Engineer: The target is a DUF1902 domain-containing protein from Burkholderiales.

Target sequence: MTDGDDDDDGDVAHADDSVPDIIESPLSQQVTRHGVTVRIEIYGDSHDRWILEVVDAENASHVWEEHFETDQQALDEALRALDEEPLEFFGRITQQPLN

Starting nanobody: EVQLVESGGGLVQPGGSLRLSCAASGFFFDKYDGIHWVRRAPGKGEELVARLILLFGITYYADSVKGRFTISADISKNTAYLQMNSLRVEDTAVYYCARAILRHGPRRLVWFQEHWGQGTLVTVSS

Computed backbone of the complex, before any changes:
């Protein structure tokens, strides 16, 4: 089900009837590298589809367009991206470790 | 010019409720924007309290507020809200609303916080 195009949608996450519950995976976690911490957030719905988000230290939300079949697959991709694309997640906000 | 103005803060007893509002001007919220509520308590850093991404129908809540706070938006009124129930002393902080703007990447959509309000003080005290 989808809400309308541009109607007043003042109650998005406050589902009471027809919106599937979204749950946070216990695999959601923080990762710290070079003094910079990011958050891996993994969300599941009742249809076994997992959404991957990484929130960086500037609170930018990086949401993968791909849905994952398992929360572990989402975590594996998050860790791959943090290792292989560090400037996307750490470089804009990386502080030099020296004063 | 782009502005976000928070309101609804104040002094409240533990267990009480407040609803914060974030009124936007100079732009219109749409489904491609992100809406964030961030708080700063004295002597503490910034904490993302709640975030709403309408495009995917996902919300985030800090563990410390899950089940007590609800983020929402009324696009027709160009206003976002944070409903805060069962307030505790540790919720005392200045609460900021932020607009996050979507940028496209190769495999990812990225919402960057771009515009911030001036904040509204919430004090939870008996």
């Amino acid at each position: 089900m989808t809400d309308g195009d541009d109607d007043d949608d003042g109650d998005v996450a406050h589902a009471d009837d027809s919106v599937p519950d979204i749950i946070e995976s216990p695999l959601s976690q923080q990762v710290t590298r070079h003094g910079v911490t990011v958050r891996i957030e993994i969300y599941g719905d009742s249809h076994d589809r997992w959404i991957l988000e990484v929130v960086d230290a500037e609170n930018a939300s990086h949401v993968w367009e791909e849905h994952f079949e398992t929360d572990q697959q989402a975590l594996d991709e998050a860790l791959r991206a943090l290792d292989e694309e560090p400037l996307e997640f750490f470089g804009r906000i990386t502080q030099q470790p020296l004063n | 010019e782009v502005q976000l103005v928070e309101s609804g803060g104040g002094l409240v007893q533990p267990g009480g409720s407040l609803r914060l509002s974030c009124a936007a001007s100079g732009f219109f919220f749409d489904k491609y924007d992100g809406i964030h509520w961030v708080r700063r308590a004295p002597g503490k850093g910034e904490e993302l309290v709640a975030r709403l991404i309408l495009l995917f129908g996902i919300t985030y809540y800090a563990d410390s507020v899950k089940g007590r706070f609800t983020i929402s938006a009324d696009i027709s009124k160009n206003t976002a809200y944070l409903q805060m129930n069962s307030l505790r002393v540790e919720d005392t902080a200045v609460y900021y609303c932020a607009r996050a703007i979507l940028r496209h990447g190769p495999r990812r959509l990225v919402w960057f916080q771009e515009h911030w309000g001036q904040g509204t003080l919430v004090t939870v005290s008996s």

Analyst: The structures and binding effects, however plausible, are computed rather than measured.

Engineer: Numbering sequentially along each chain, the first mutant is R108Y/F112E, in the binder's CDR3. What happens?

Analyst: R108 lies against target V63 and W64 and pairs with E85, but sits near the like charge of target R80. F112 rests on target A60. Predicted affinity is higher, so this becomes the baseline. Y108 fits against target H62, V63, W64, E85 and F89 and hydrogen-bonds to E85. E112 sits near target E88, which gains a salt bridge to binder R103 as the pose shifts. The tyrosine probably suits this aromatic patch, though neither edit is isolated.

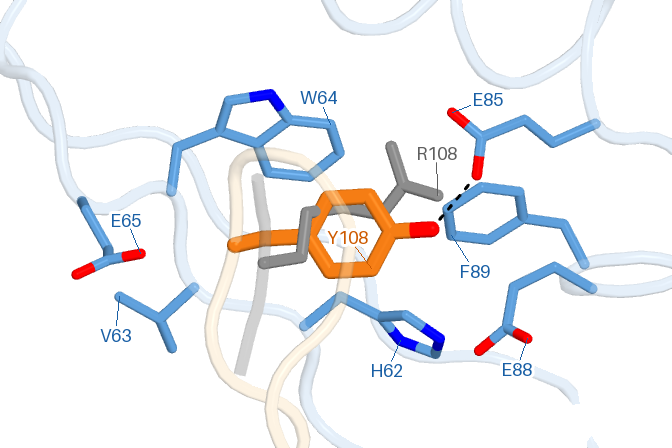
R108Y near target H62, W64, E85 and F89, with the old side chain gray, the new one orange and target residues blue. Throughout, dashed lines are the polar contacts of just the one model drawn; a bond that most other predictions lack is treated as absent in the text.

Engineer: What about Y108H/W111Q?

Analyst: Y108 occupies that patch, while W111 covers target V63 and bonds backbone to backbone with S61. Predicted affinity is much lower. H108 still reaches target H62, W64 and F89 but loses V63 and E85, and Q111 keeps the backbone bond. The binder shifts, breaking its links to target R39 and E88 and its backbone bond to E65. The smaller side chains may seat the loop less well.

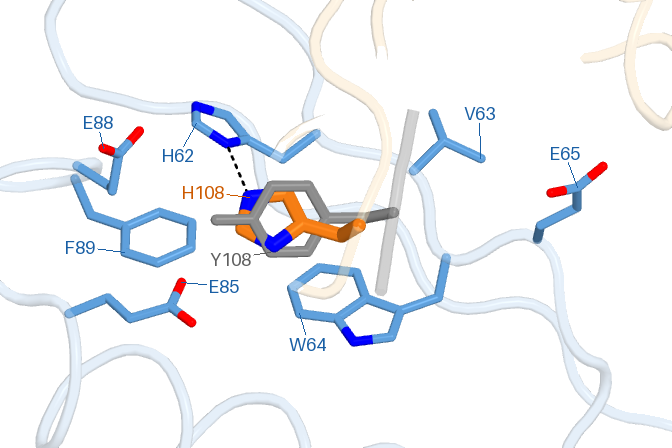
Y108H beside target H62, W64, E85 and F89.

Engineer: And W111I alone?

Analyst: This replaces the ring lying on target V63, and predicted affinity is about the same. I111 keeps the backbone bond to target S61 and touches A60. The pose adjusts, losing some contacts while CDR2 gains others with target I51, V63 and E65. Tryptophan seems dispensable here, though the baseline keeps it.

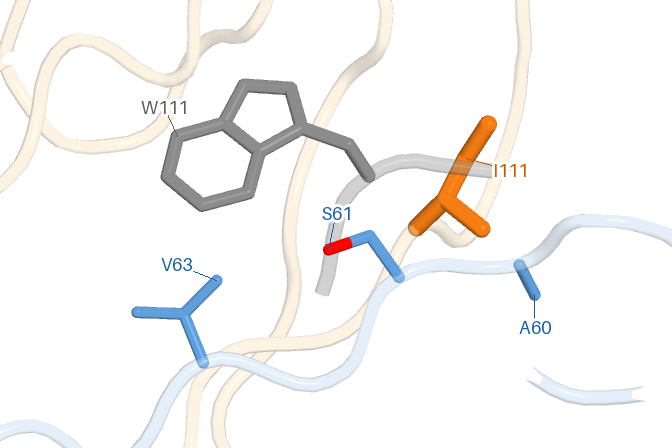
W111I with target A60, S61 and V63.

Engineer: How does R107N/E112T fare?

Analyst: In CDR3, R107 forms salt bridges with target E66 and E77, lies near R80 and bonds to the backbone of E65. Binder E112 is near target E88. The mutant is predicted to leave stability essentially unchanged and is not kept. N107 retains the backbone bond and hydrogen-bonds to target E77, while T112 grazes target A60. Relief of charge repulsion may offset the lost salt bridges.

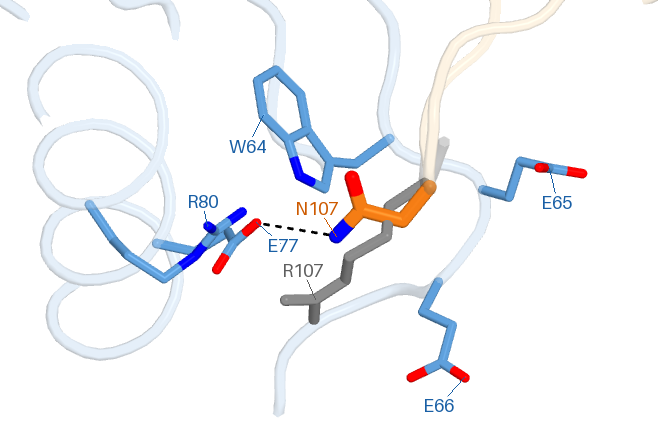
R107N among target E65, E66, E77 and R80.

Engineer: What does Y108R/V110N do?

Analyst: Y108 sits in the aromatic patch, and V110 leans on target H62. The pair is predicted to destabilize the complex severely. No reliable pose emerges, so there are no new contacts to describe. The starting design does dock with arginine at 108, which suggests that a polar residue at 110 adds to the cost of losing the ring.

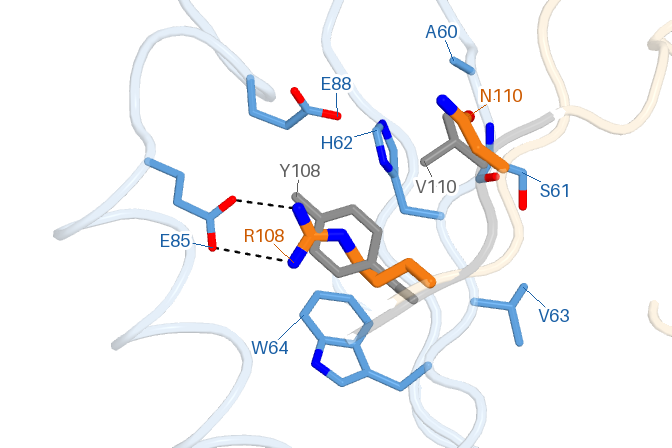
Y108R/V110N with target H62, V63, W64 and E85.

Engineer: What about R103I/R107H, both in CDR3?

Analyst: R103 pairs with target E88, and R107 with target E66 and E77. Predicted affinity is far lower. I103 finds no lasting contact, and H107 trades the salt bridges and the backbone bond for a hydrogen bond to target E85. Removing both positive charges probably loosens the loop on this acidic surface.

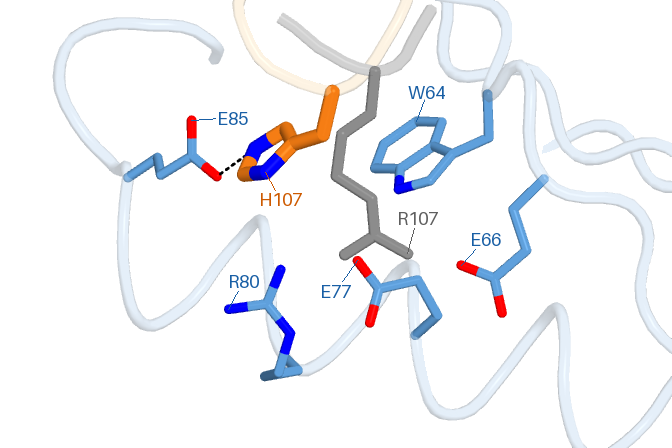
R107H near target E66, E77, R80 and E85.

Engineer: And R107F/Y108F?

Analyst: R107 holds target E65, E66 and E77, while Y108 hydrogen-bonds to target E85 from the aromatic patch. This mutant is predicted to destabilize the complex greatly. F108 still meets target H62, W64 and F89 but lacks the hydrogen bond, and F107 only brushes target E85. Binder R103 also loses its salt bridge. A nonpolar ring seems a poor match for the glutamates, though the missing hydroxyl may matter too.

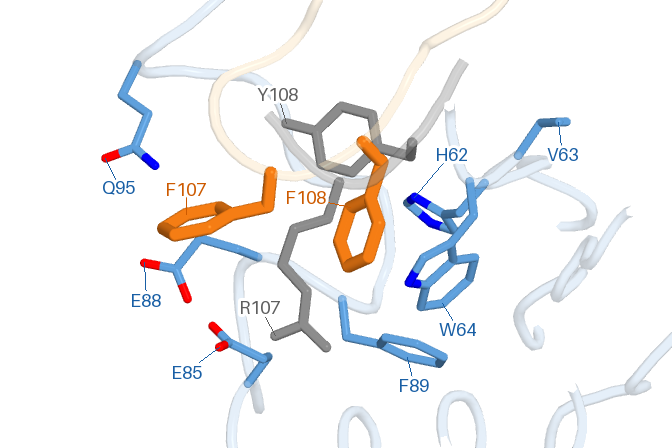
R107F/Y108F near target H62, W64, E85 and F89, with the old binder laid onto the new pose.

Engineer: R103K/E112D preserves both charges. What is the result?

Analyst: Both original residues lie near target E88, R103 attracting it and E112 sharing its charge. Predicted affinity comes out much lower. D112 gains a salt bridge to target R92, but K103 has no stable partner, and binder R107 loses its backbone bond to target E65. Charge alone is apparently not enough, and arginine's reach and forked tip may matter at 103.

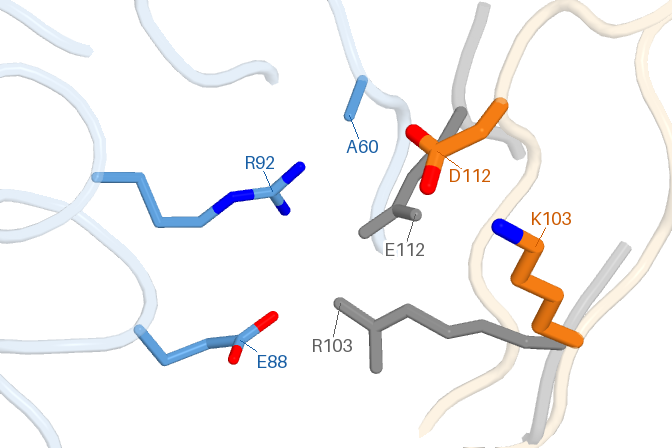
R103K/E112D with target A60, E88 and R92.

Engineer: What does R51H do in CDR2?

Analyst: R51 forms a salt bridge with target E53. The edit is predicted to stabilize the complex and joins the baseline. H51 hydrogen-bonds to the same glutamate, and the pose shifts to bring binder F56 onto target V63. The compact ring may let CDR2 settle against the target's strands while still giving that acid a partner.

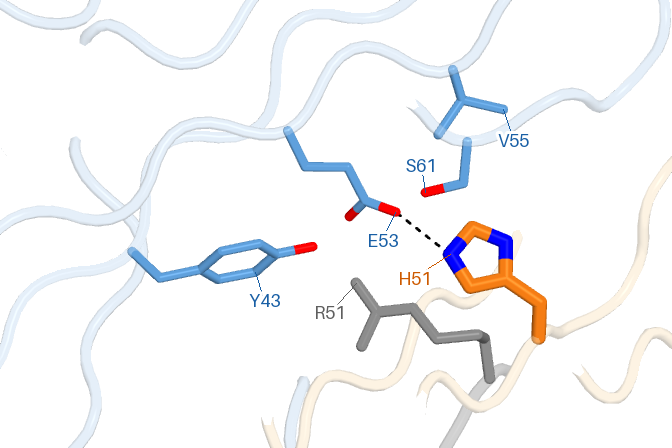
R51H beside target Y43, E53, V55 and S61.

Engineer: And Q113V, in CDR3?

Analyst: Q113 only skims target E58 and N59. Predicted affinity hardly moves, and the baseline stands. V113 makes no consistent contact, so this position probably contributes little.

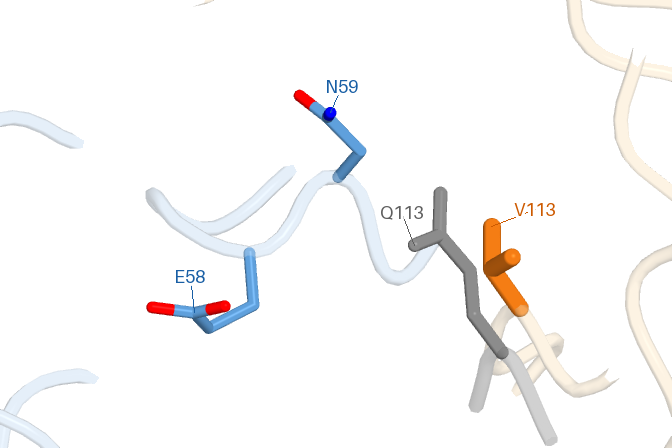
Q113V near target E58 and N59.

Engineer: How about Y108K/L109I?

Analyst: Y108 spans the aromatic patch and target E85, while L109 bonds to the backbone of target V63 and rests on E65. Here predicted affinity is lower. I109 keeps the leucine's contacts. K108 lies along target H62, W64 and F89 and pairs with E88, but loses V63 and E85. The new salt bridge seems not to repay the loss of the ring and hydroxyl.

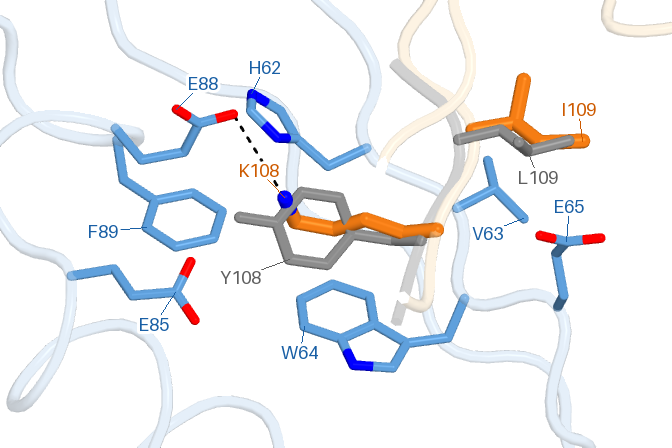
Y108K/L109I with target H62, V63, W64, E65, E88 and F89.

Engineer: What happens with H51R/R107G?

Analyst: H51 hydrogen-bonds to target E53, and R107 bridges to target E66 and E77. Together the edits are predicted to destabilize the complex. R51 regains its salt bridge, G107 keeps only the backbone bond, and binder F56 and Y108 both leave target V63. Undoing the favorable histidine could explain the drop, so glycine's share is unclear.

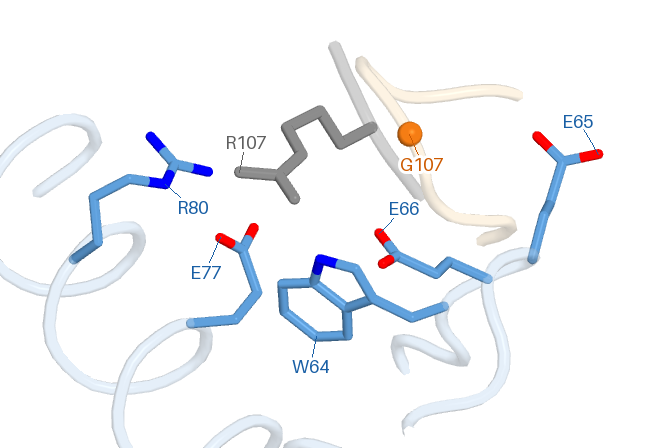
R107G near target E65, E66, E77 and R80.

Engineer: And H51R/R107S?

Analyst: The same contacts with target E53, E66 and E77 are involved. Predicted affinity is lower than the baseline's. R51 engages target E53 and S61, but S107 loses the backbone bond and merely grazes target W64, E77 and R80. Binder Y60 also slips off target E41. Either edit could contribute.

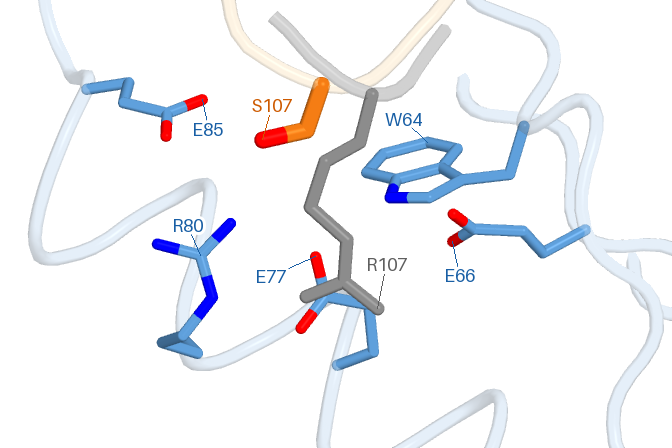
R107S beside target W64, E77 and R80.

Engineer: What about H51R/R107N?

Analyst: Again H51 starts on target E53, and R107 on target E65, E66 and E77. The mutant is predicted to destabilize the complex. R51 pairs with target E53, while N107 keeps the backbone bond and hydrogen-bonds to target E77. Since R107N is tolerated alongside E112T, arginine at 51 is the likelier cause.

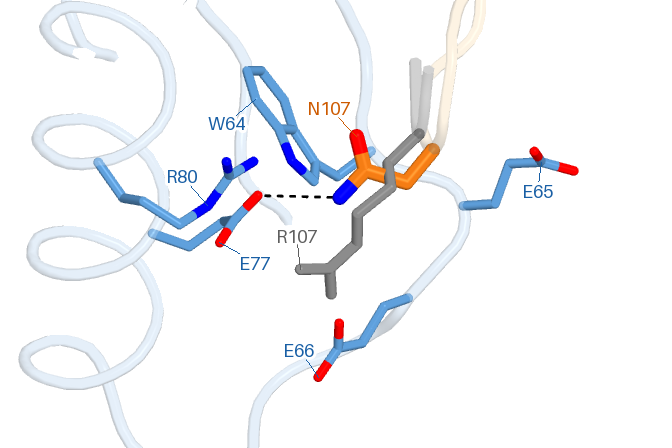
R107N with target W64, E65, E66 and E77.

Engineer: What does L109I do by itself?

Analyst: L109 bonds to the backbone of target V63 and lies against E65. Predicted affinity is roughly unchanged, so leucine stays. Isoleucine makes the same contacts, which points to the lysine as the cause of the loss in Y108K/L109I.

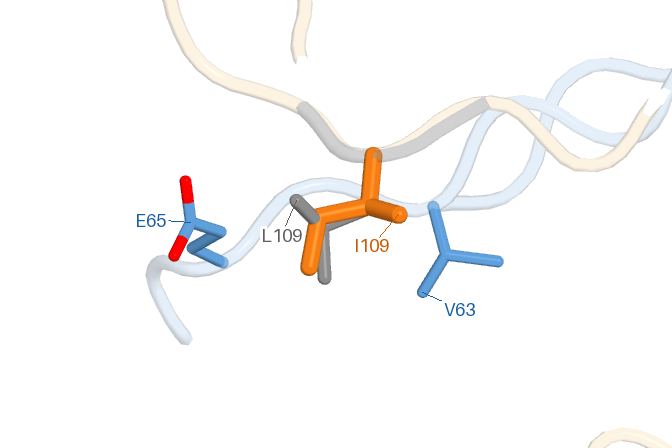
L109I beside target V63 and E65.

Engineer: And I53N/L54R, in CDR2?

Analyst: Binder I53 lightly touches target E53, S61 and V63, while binder L54 has no regular contact. Predicted affinity is higher, and both edits enter the baseline. N53 only grazes target V63 and R54 has no steady partner, so their own contacts do not explain the gain. It may be indirect, as the pose shifts to bring binder L48 onto target V55 and binder H51 against target E53 and S61.

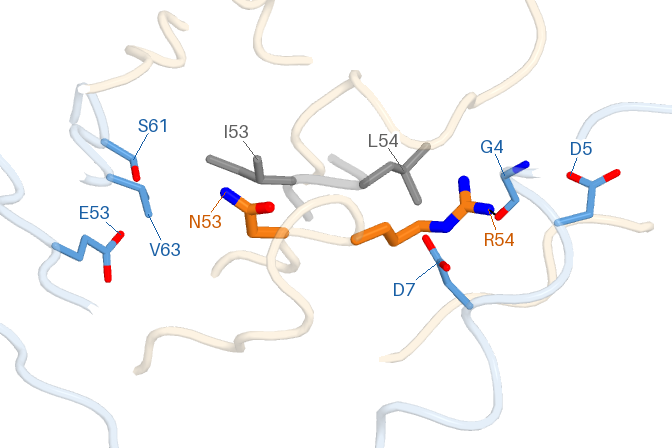
I53N/L54R with target D5, D7, E53, S61 and V63.

Engineer: Which design is best overall?

Analyst: The one carrying R51H/I53N/L54R/R108Y/F112E. Its predicted affinity is far higher than the starting design's, and its interface is modelled with confidence.

Final sequence: EVQLVESGGGLVQPGGSLRLSCAASGFFFDKYDGIHWVRRAPGKGEELVAHLNRLFGITYYADSVKGRFTISADISKNTAYLQMNSLRVEDTAVYYCARAILRHGPRYLVWEQEHWGQGTLVTVSS

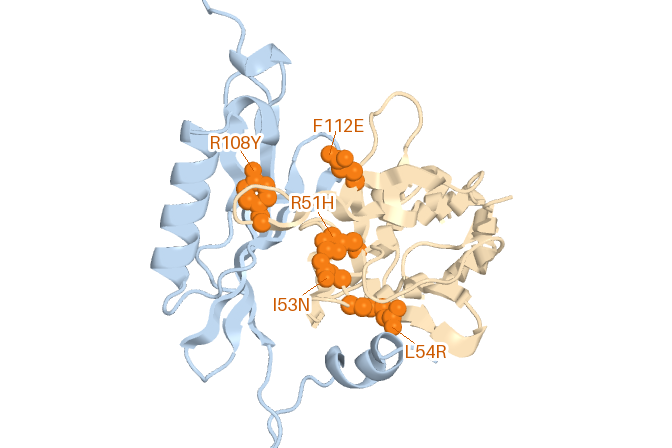
The whole final complex, with the target pale blue, the binder pale orange and side chains that differ from the start as orange spheres.

Engineer: What does this target want from a binder?

Analyst: The predictions favor a CDR3 whose backbone at 107, 109 and 111 pairs with target E65, V63 and S61. They favor tyrosine at 108, lying on target H62, W64 and F89 and bonding to E85, with nonpolar V110 nearby. Arginines at 103 and 107 meet the target's glutamates, though asparagine appears workable at 107. In CDR2, histidine at 51 is preferred to arginine opposite target E53, and N53/R54 help as a pair. Binder F56, I58 and Y60 cover the target's strands, with framework L48 and K66 adding packing and salt bridges.

Isoleucine is tolerated at 109 or 111, as is valine at 113. The predictions disfavor mutants that replace Y108, put a ring at 107 or break the bridge from binder R103 to target E88, though all of that evidence comes from paired edits.